A tryptophan flanks a pocket of small and hydrophobic residues on the target, a bacterial Nudix hydrolase domain-containing protein. An 82-residue helical minibinder is modelled across this site and the neighbouring loops. All structures are computed, and the effect of each sequence change is inferred from them rather than measured.

Target sequence: MTIGRFYAGIAALIWSPKTKQYLLLRRSAQKDFAPGAWECVTGRVDQGEGFEDALRREVREELGVDVQIEHILGTTHFYRGDPAFENELVGVIYLCSLSNPSSIHIGPEHSEFRWLSAQQSLDLLSAPDPSTRWARRVIERAEAIRLMLPANLVKFQSRTGFELG

Starting binder: SIEEILSKMSDEELNEILRILVKAIDKTEREIENSDDGEKVEKLKAILSKLKRLLWQTAMYMLERGIKVEISENYFYQFLFR

The predicted pose of the binder on its target:
Amino acid sequence: MTIGRFYAGIAALIWSPKTKQYLLLRRSAQKDFAPGAWECVTGRVDQGEGFEDALRREVREELGVDVQIEHILGTTHFYRGDPAFENELVGVIYLCSLSNPSSIHIGPEHSEFRWLSAQQSLDLLSAPDPSTRWARRVIERAEAIRLMLPANLVKFQSRTGFELG
Amino acid sequence: SIEEILSKMSDEELNEILRILVKAIDKTEREIENSDDGEKVEKLKAILSKLKRLLWQTAMYMLERGIKVEISENYFYQFLFR
């Protein structure tokens, strides 16, 4: 029996501890899917990478910054369209912090960015499509978890990371 | 306009369009994956781009008006984790 193969993915929801705001990015009007939709950073893990290296690479590519990984918010599973083996993806969603919110440099994939409170983020993420609903769930989960995390746990996780292998 | 055209269709007709578009997208993606001809691949990518735009436009038209979209939610997740 052959072991199944999956794309691996990461999502980074970035927040500013100073302002308690989340970063949302607006997809370019030129995109085929969801032009103008608001999203967090997402990407695929390359061969030879772990999740955290992939996350840092994607954030650097899309925003030009380095972030601190604070917590795992959850996981996701879906097919990229047709439910065929070559389309299946599993992913990890991270909460990340950025100490200097003004350091962002977006690339051509996005037309703008905004720093928003949790409520402002949810108000902005109002479109009825499943991917916008997914983004709202990420914001809701991040806000709830962030407020429950003990400071010493956050410090420990930021210093040590999550990858044991 | 695309909206004017879509407004003349029944819910059933709109969902049939979505099913046709997802089949065409899947077929086009398979053709791209199976080809090593650079010129053919570029033409197929242009077709794929147009199909994806039409899928999104049609699906969003329906969702914004409360029309049930019968294709899988998986097609809305395609741009996540790209």

Each round modifies the reference, meaning the best design so far. Replacements are always in the binder, and the residues they contact belong to the target.

## Round 1

Tyr77Phe and Phe79Thr alter helix 4, where Tyr77 touches target Phe78, Pro130 and Ser131, and Phe79 touches Arg27, Phe33, Ala34 and Ser131. The prediction is essentially unchanged affinity, so the reference stays. Phe77 keeps the same partners, suggesting that the hydroxyl is dispensable, while Thr79 retains only Arg27 and Phe33.

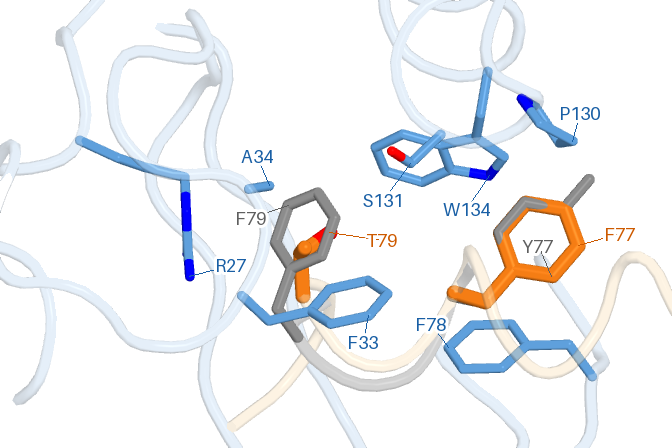
Tyr77Phe and Phe79Thr near target Arg27, Phe33 and Phe78, with old side chains gray, new ones orange and target residues blue. Each close-up shows one of several predicted models, with close polar atoms joined by dashes; a bond that most other predictions lack is treated as absent in the text.

## Round 2

This round combines Asp26Ile, Leu63Glu, Asn74Phe and Phe79Ala. Asp26 borders target Asp82, Leu63 touches Pro128 and Asp129, Asn74 hydrogen-bonds to the Tyr79 backbone, and Phe79 lies against Arg27 and Phe33. The mutant should bind less avidly than the reference. Phe74 forfeits that hydrogen bond, Glu63 loses Asp129, and Ala79 offers only a backbone bond to Arg27; any of these could contribute.

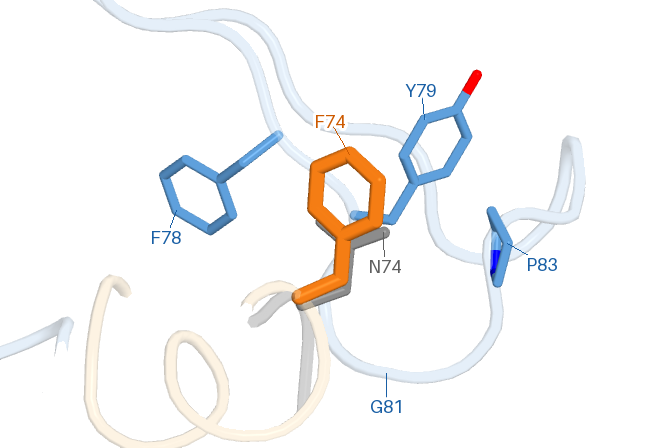
Asn74Phe near target Phe78, Tyr79, Gly81 and Pro83.

## Round 3

Asp26His changes the neighbour of target Asp82, and Trp56Met replaces a helix 3 ring spanning Phe33, Ala34, Pro35 and Asp129. Once both are introduced, predicted binding becomes far weaker. His26 gains a hydrogen bond to Asp82, but Met56 reaches only Phe33, making loss of the broad indole surface the likelier cause.

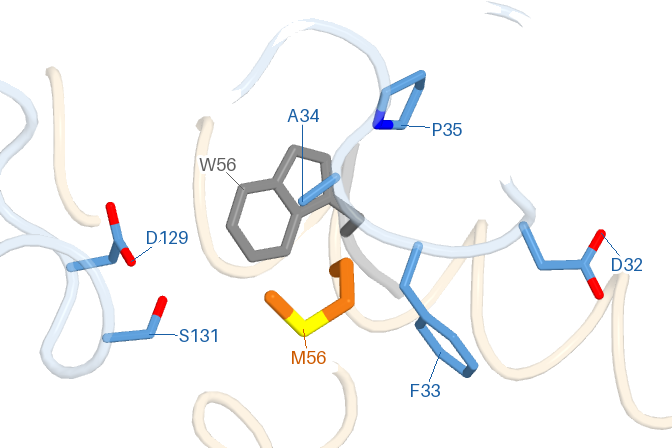
Trp56Met near target Phe33, Ala34, Pro35 and Asp129.

## Round 4

Lys52Arg, Arg53Lys and Glu64Tyr replace helix 3 residues touching target Phe33, Asp32 and Pro128, respectively. The predicted outcome is a gain of affinity, and this design becomes the reference. Arg52 forms a salt bridge with Asp32 and Lys53 a backbone hydrogen bond to it, while Tyr64 rests on Pro128. Together these plausibly outweigh the lost bond between binder Ser49 and Asp32.

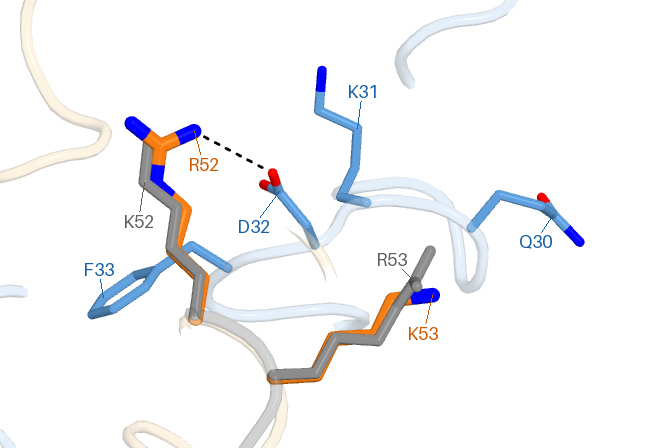
Arg53Lys and Lys52Arg near target Asp32 and Phe33.

## Round 5

Glu29Gln alters a helix 2 residue with no stable contact, and Phe79Asp removes the ring beside target Arg27, Phe33, Ala34 and Ser131. The mutant should bind more avidly than the reference and takes its place. Gln29 remains unengaged, whereas Asp79 forms a salt bridge with Arg27. That pairing probably drives the gain despite the nearby negative charge of target Asp32.

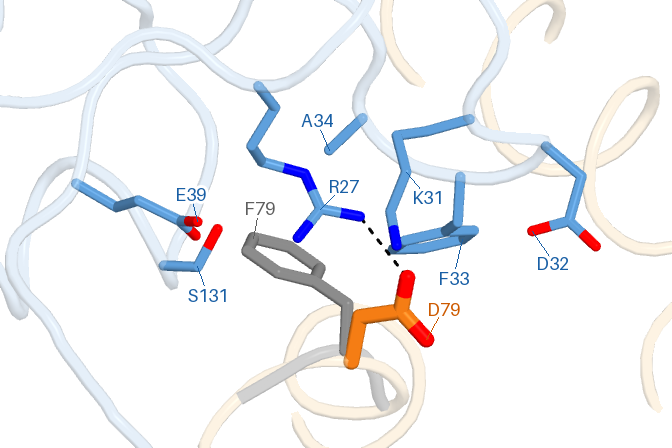
Phe79Asp near target Arg27, Asp32 and Phe33.

## Round 6

Arg52Phe and Trp56Tyr replace the salt-bridge partner of target Asp32 and the indole reaching from Phe33 to Asp129. With both in place, the design is predicted to become a weaker binder. Phe52 touches Asp32 but cannot pair with its charge, and the smaller Tyr56 misses Asp129. Either loss may be responsible.

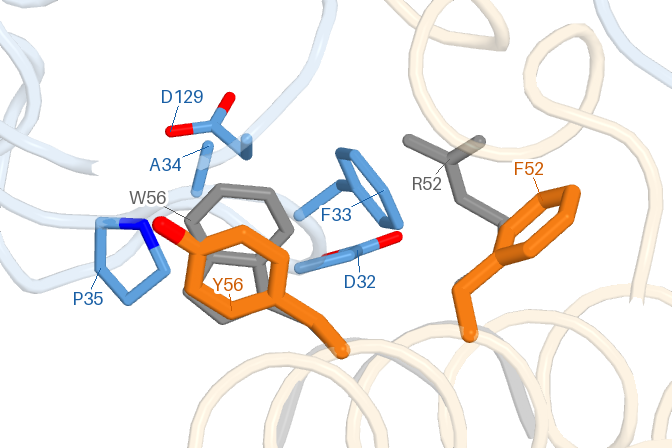
Trp56Tyr and Arg52Phe near target Asp32, Phe33 and Asp129.

## Round 7

Tyr77Arg, Gln78Phe and Asp79Pro alter consecutive residues whose partners include target Phe78, Phe33 and Arg27, respectively. The predicted outcome is a large loss of affinity. The new phenylalanine packs extensively, but the salt bridges to Arg27 and Asp32 disappear and Arg77 loses Ser131. Proline may also strain the end of helix 4.

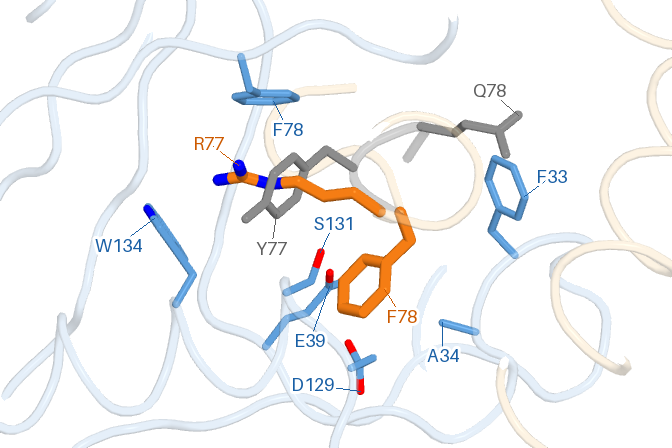
Gln78Phe and Tyr77Arg near target Phe33, Phe78 and Ser131.

## Round 8

Arg30Lys changes a residue without a steady partner, and Asp79Trp replaces the acid paired with target Arg27. The mutant should bind less avidly than the reference. Lys30 only grazes Glu86, while Trp79 adds packing against Ala34 and Glu39 and a hydrogen bond to Ser131. The extra surface apparently cannot make up for the salt bridge.

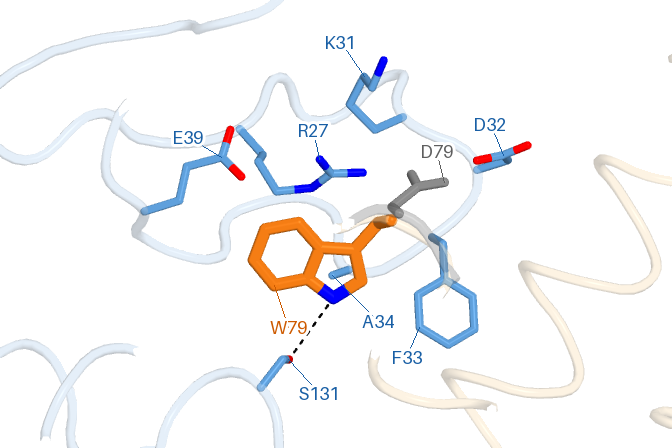
Asp79Trp near target Arg27, Glu39 and Ser131.

## Round 9

Glu73Arg and Asn74Thr replace residues that pair with target Arg133 and hydrogen-bond to the Tyr79 backbone, respectively. Once they are introduced, modelled binding is neither clearly tighter nor weaker, and the reference stays. Arg73 loses the salt bridge, but new hydrogen bonds from Thr74 to target Gly81 and from binder Tyr75 to Asp82 may compensate.

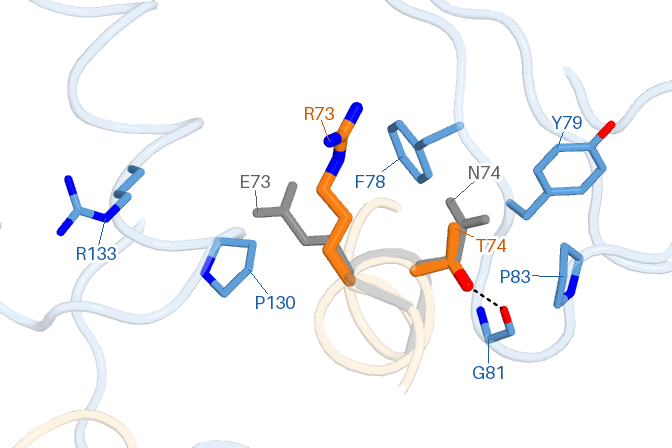
Asn74Thr and Glu73Arg near target Tyr79, Gly81 and Arg133.

## Round 10

Arg52Pro, Tyr77Phe and Arg82Asn alter the partner of target Asp32, the ring against Phe78, and the terminal residue whose backbone bonds to Arg44. A loss of affinity is predicted. Phe77 adds contact with Trp134, Asn82 switches to Arg80, and Pro52 loses Asp32. Because Tyr77Phe appears tolerated in round 1, suspicion falls on the others, particularly a proline within helix 3.

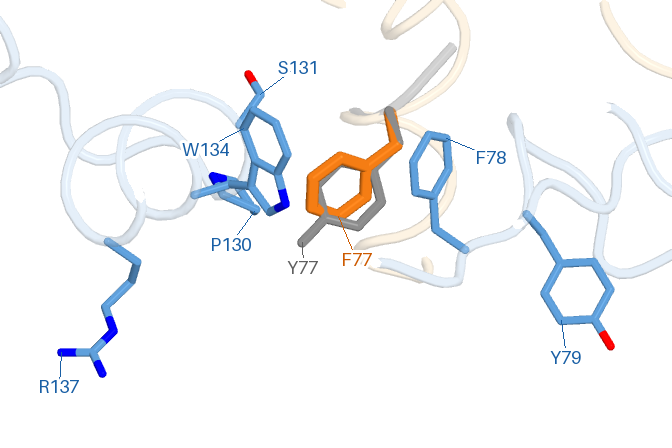
Tyr77Phe near target Phe78, Pro130 and Trp134.

## Round 11

Tyr64Ala removes the ring on target Pro128, and Phe81Tyr modifies the tail residue seated among Gly9, Ile10, Ala11, Thr42, Thr76, Phe78, Leu89 and Trp134. The mutant should bind far less avidly than the reference. Ala64 has no lasting contact, while Tyr81 stays in the pocket. Burying a hydroxyl there is probably costly, although its effect cannot be separated from the lost Pro128 packing.

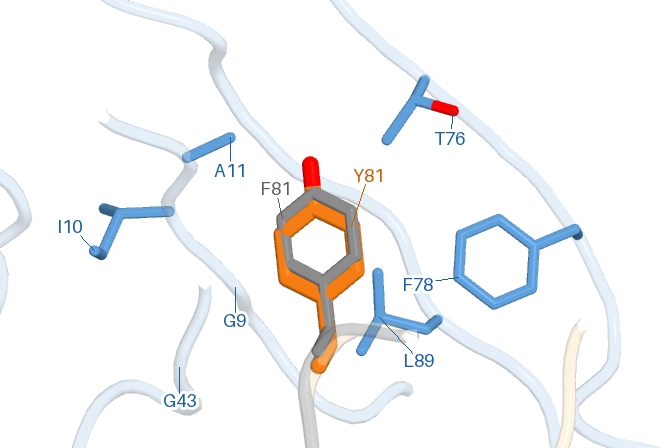
Phe81Tyr among target Gly9, Ile10, Ala11, Phe78 and Leu89.

## Round 12

Asn74Trp, Phe76Leu, Tyr77Glu and Leu80Trp replace residues that together cover target Phe78, Tyr79, Gly81, Asp129 to Ser131, and Trp134. With these introduced, the design is expected to become a far weaker binder. It cannot be placed reliably on the target, so no specific contact explains the result.

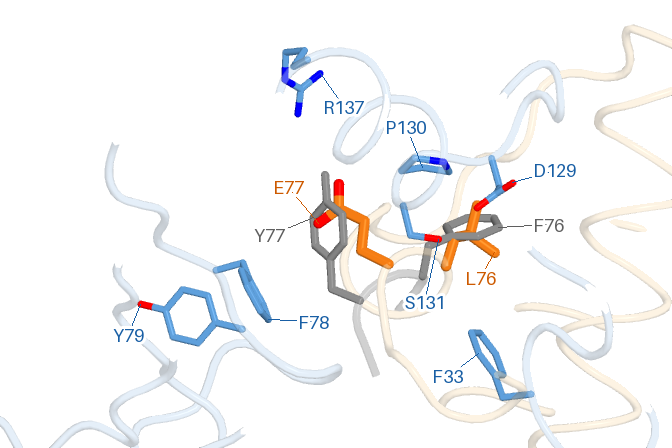
Tyr77Glu and Phe76Leu, laid onto the earlier design's pose, near target Phe78, Asp129 and Pro130.

## Round 13

Glu33Ser, Leu55Ile and Leu80Val come together. Glu33 and Leu55 brush target Glu86 and Phe33, respectively, and Leu80 lies against Phe78 and Trp134. The predicted outcome is a loss of affinity. Ser33 disengages, Ile55 remains marginal, and the shorter Val80 no longer reaches Trp134, which may be the main cost.

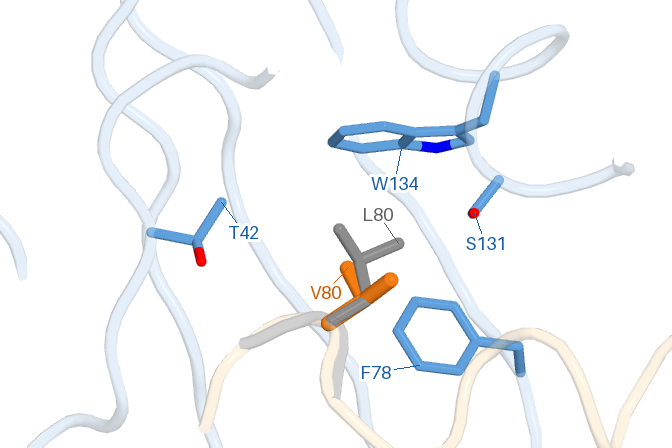
Leu80Val near target Phe78 and Trp134.

## Round 14

Tyr75Phe, Tyr77Phe, Gln78Val and Asp79Trp change residues whose partners include target Asp82, Phe78, Phe33 and Arg27, respectively. The mutant should bind much less avidly than the reference. The new phenylalanines keep their packing, but Trp79 again sacrifices the salt bridge, and binder Asp26 and Ser49 lose their contacts. These losses likely contribute, though they do not clearly explain the size of the drop.

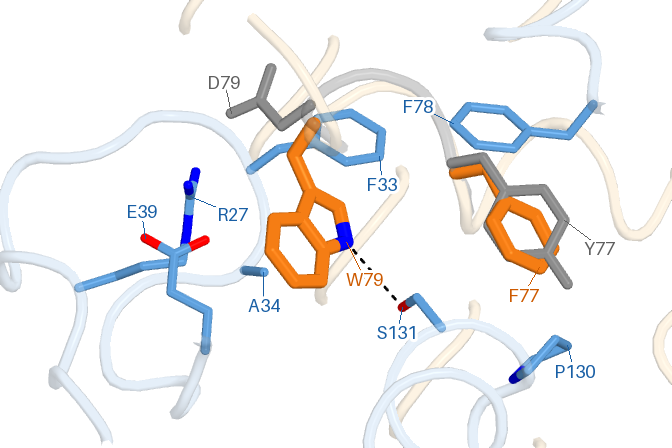
Asp79Trp and Tyr77Phe near target Arg27, Phe33 and Phe78.

## Round 15

Trp56Tyr, Tyr64Glu and Glu73Pro replace residues that reach target Asp129, Pro128 and Arg133, respectively. Once they are introduced, computed binding becomes weaker. Tyr56 again misses Asp129, Glu64 only skims Pro128, and Pro73 cannot form a salt bridge. Since that bridge is lost without net penalty in round 9, reduced aromatic packing or proline strain seems the likelier cause.

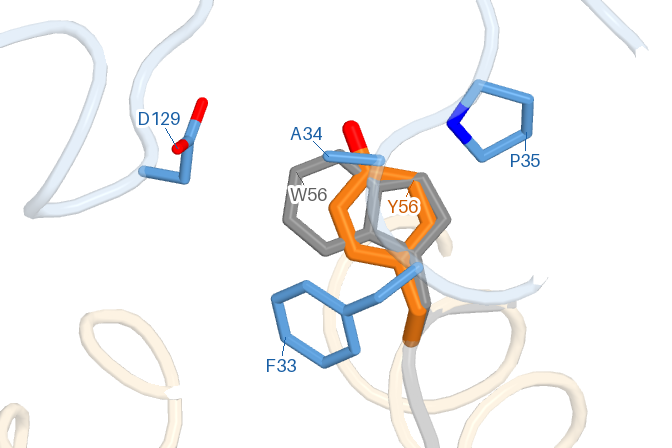
Trp56Tyr near target Phe33, Ala34, Pro35 and Asp129.

## Round 16

This round combines Glu33Arg, Leu55Phe, Gln78Met and Arg82Lys. Glu33 grazes target Glu86, Leu55 brushes Phe33, Gln78 rests on Phe33, and the Arg82 backbone bonds to Arg44. The prediction is a gain of affinity, and the replacements are kept. Arg33 and Phe55 turn glancing contacts into packing, Met78 adds a backbone bond to Arg80, and Lys82 forms salt bridges with Glu58 and Glu62. Better charge matching and packing probably both help, but no replacement is tested alone.

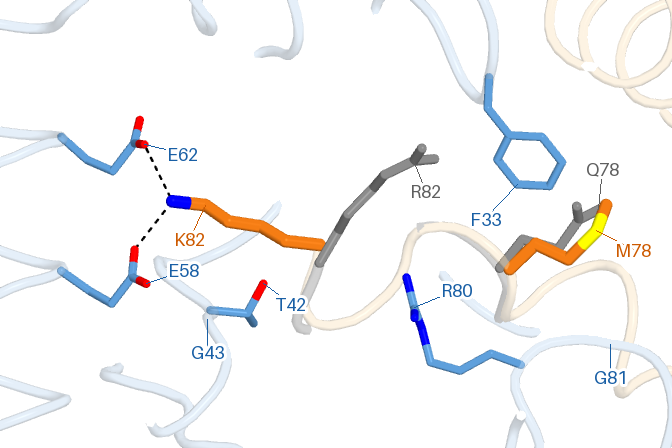
Arg82Lys and Gln78Met near target Phe33, Glu58, Glu62 and Arg80.

## Final design

The round 16 design is the best overall, with predicted binding far stronger than at the start. It carries Lys52Arg, Arg53Lys and Glu64Tyr from round 4, Glu29Gln and Phe79Asp from round 5, and Glu33Arg, Leu55Phe, Gln78Met and Arg82Lys from round 16.

Final binder: SIEEILSKMSDEELNEILRILVKAIDKTQREIRNSDDGEKVEKLKAILSKLRKLFWQTAMYMLYRGIKVEISENYFYMDLFK

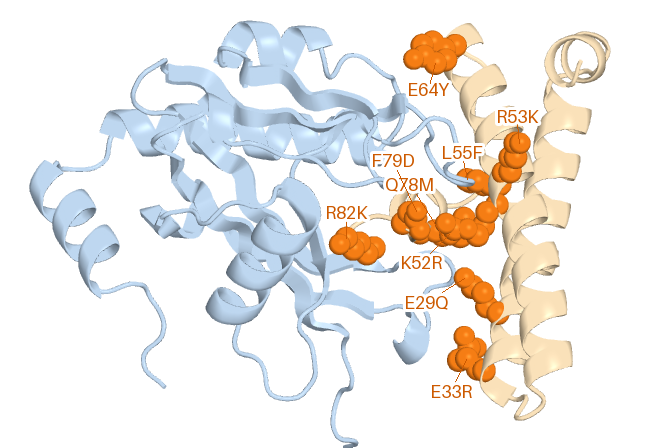
The final complex, with the target pale blue, the binder pale orange and side chains that differ from the start as orange spheres.

## What the predictions favor

Because replacements come in groups, preferences at single positions are inferences. The predictions favor a hydrophobic binder tail, with Phe81 in the pocket and Leu80 against target Trp134. They also favor aromatic residues along helix 3: Trp56 spanning target Phe33 and Asp129, Phe55 on Phe33, and Tyr64 on Pro128. Binder position 77 appears to accept tyrosine or phenylalanine.

Around this core, the favored designs match charges, placing binder Arg52 at target Asp32, Asp79 at Arg27, Lys82 at Glu58 and Glu62, and Arg33 near Glu86. The predictions argue against smaller side chains at binder positions 56, 64 and 80, a hydroxyl at 81, prolines in the interface helices, and trading the charge at 79 for bulk.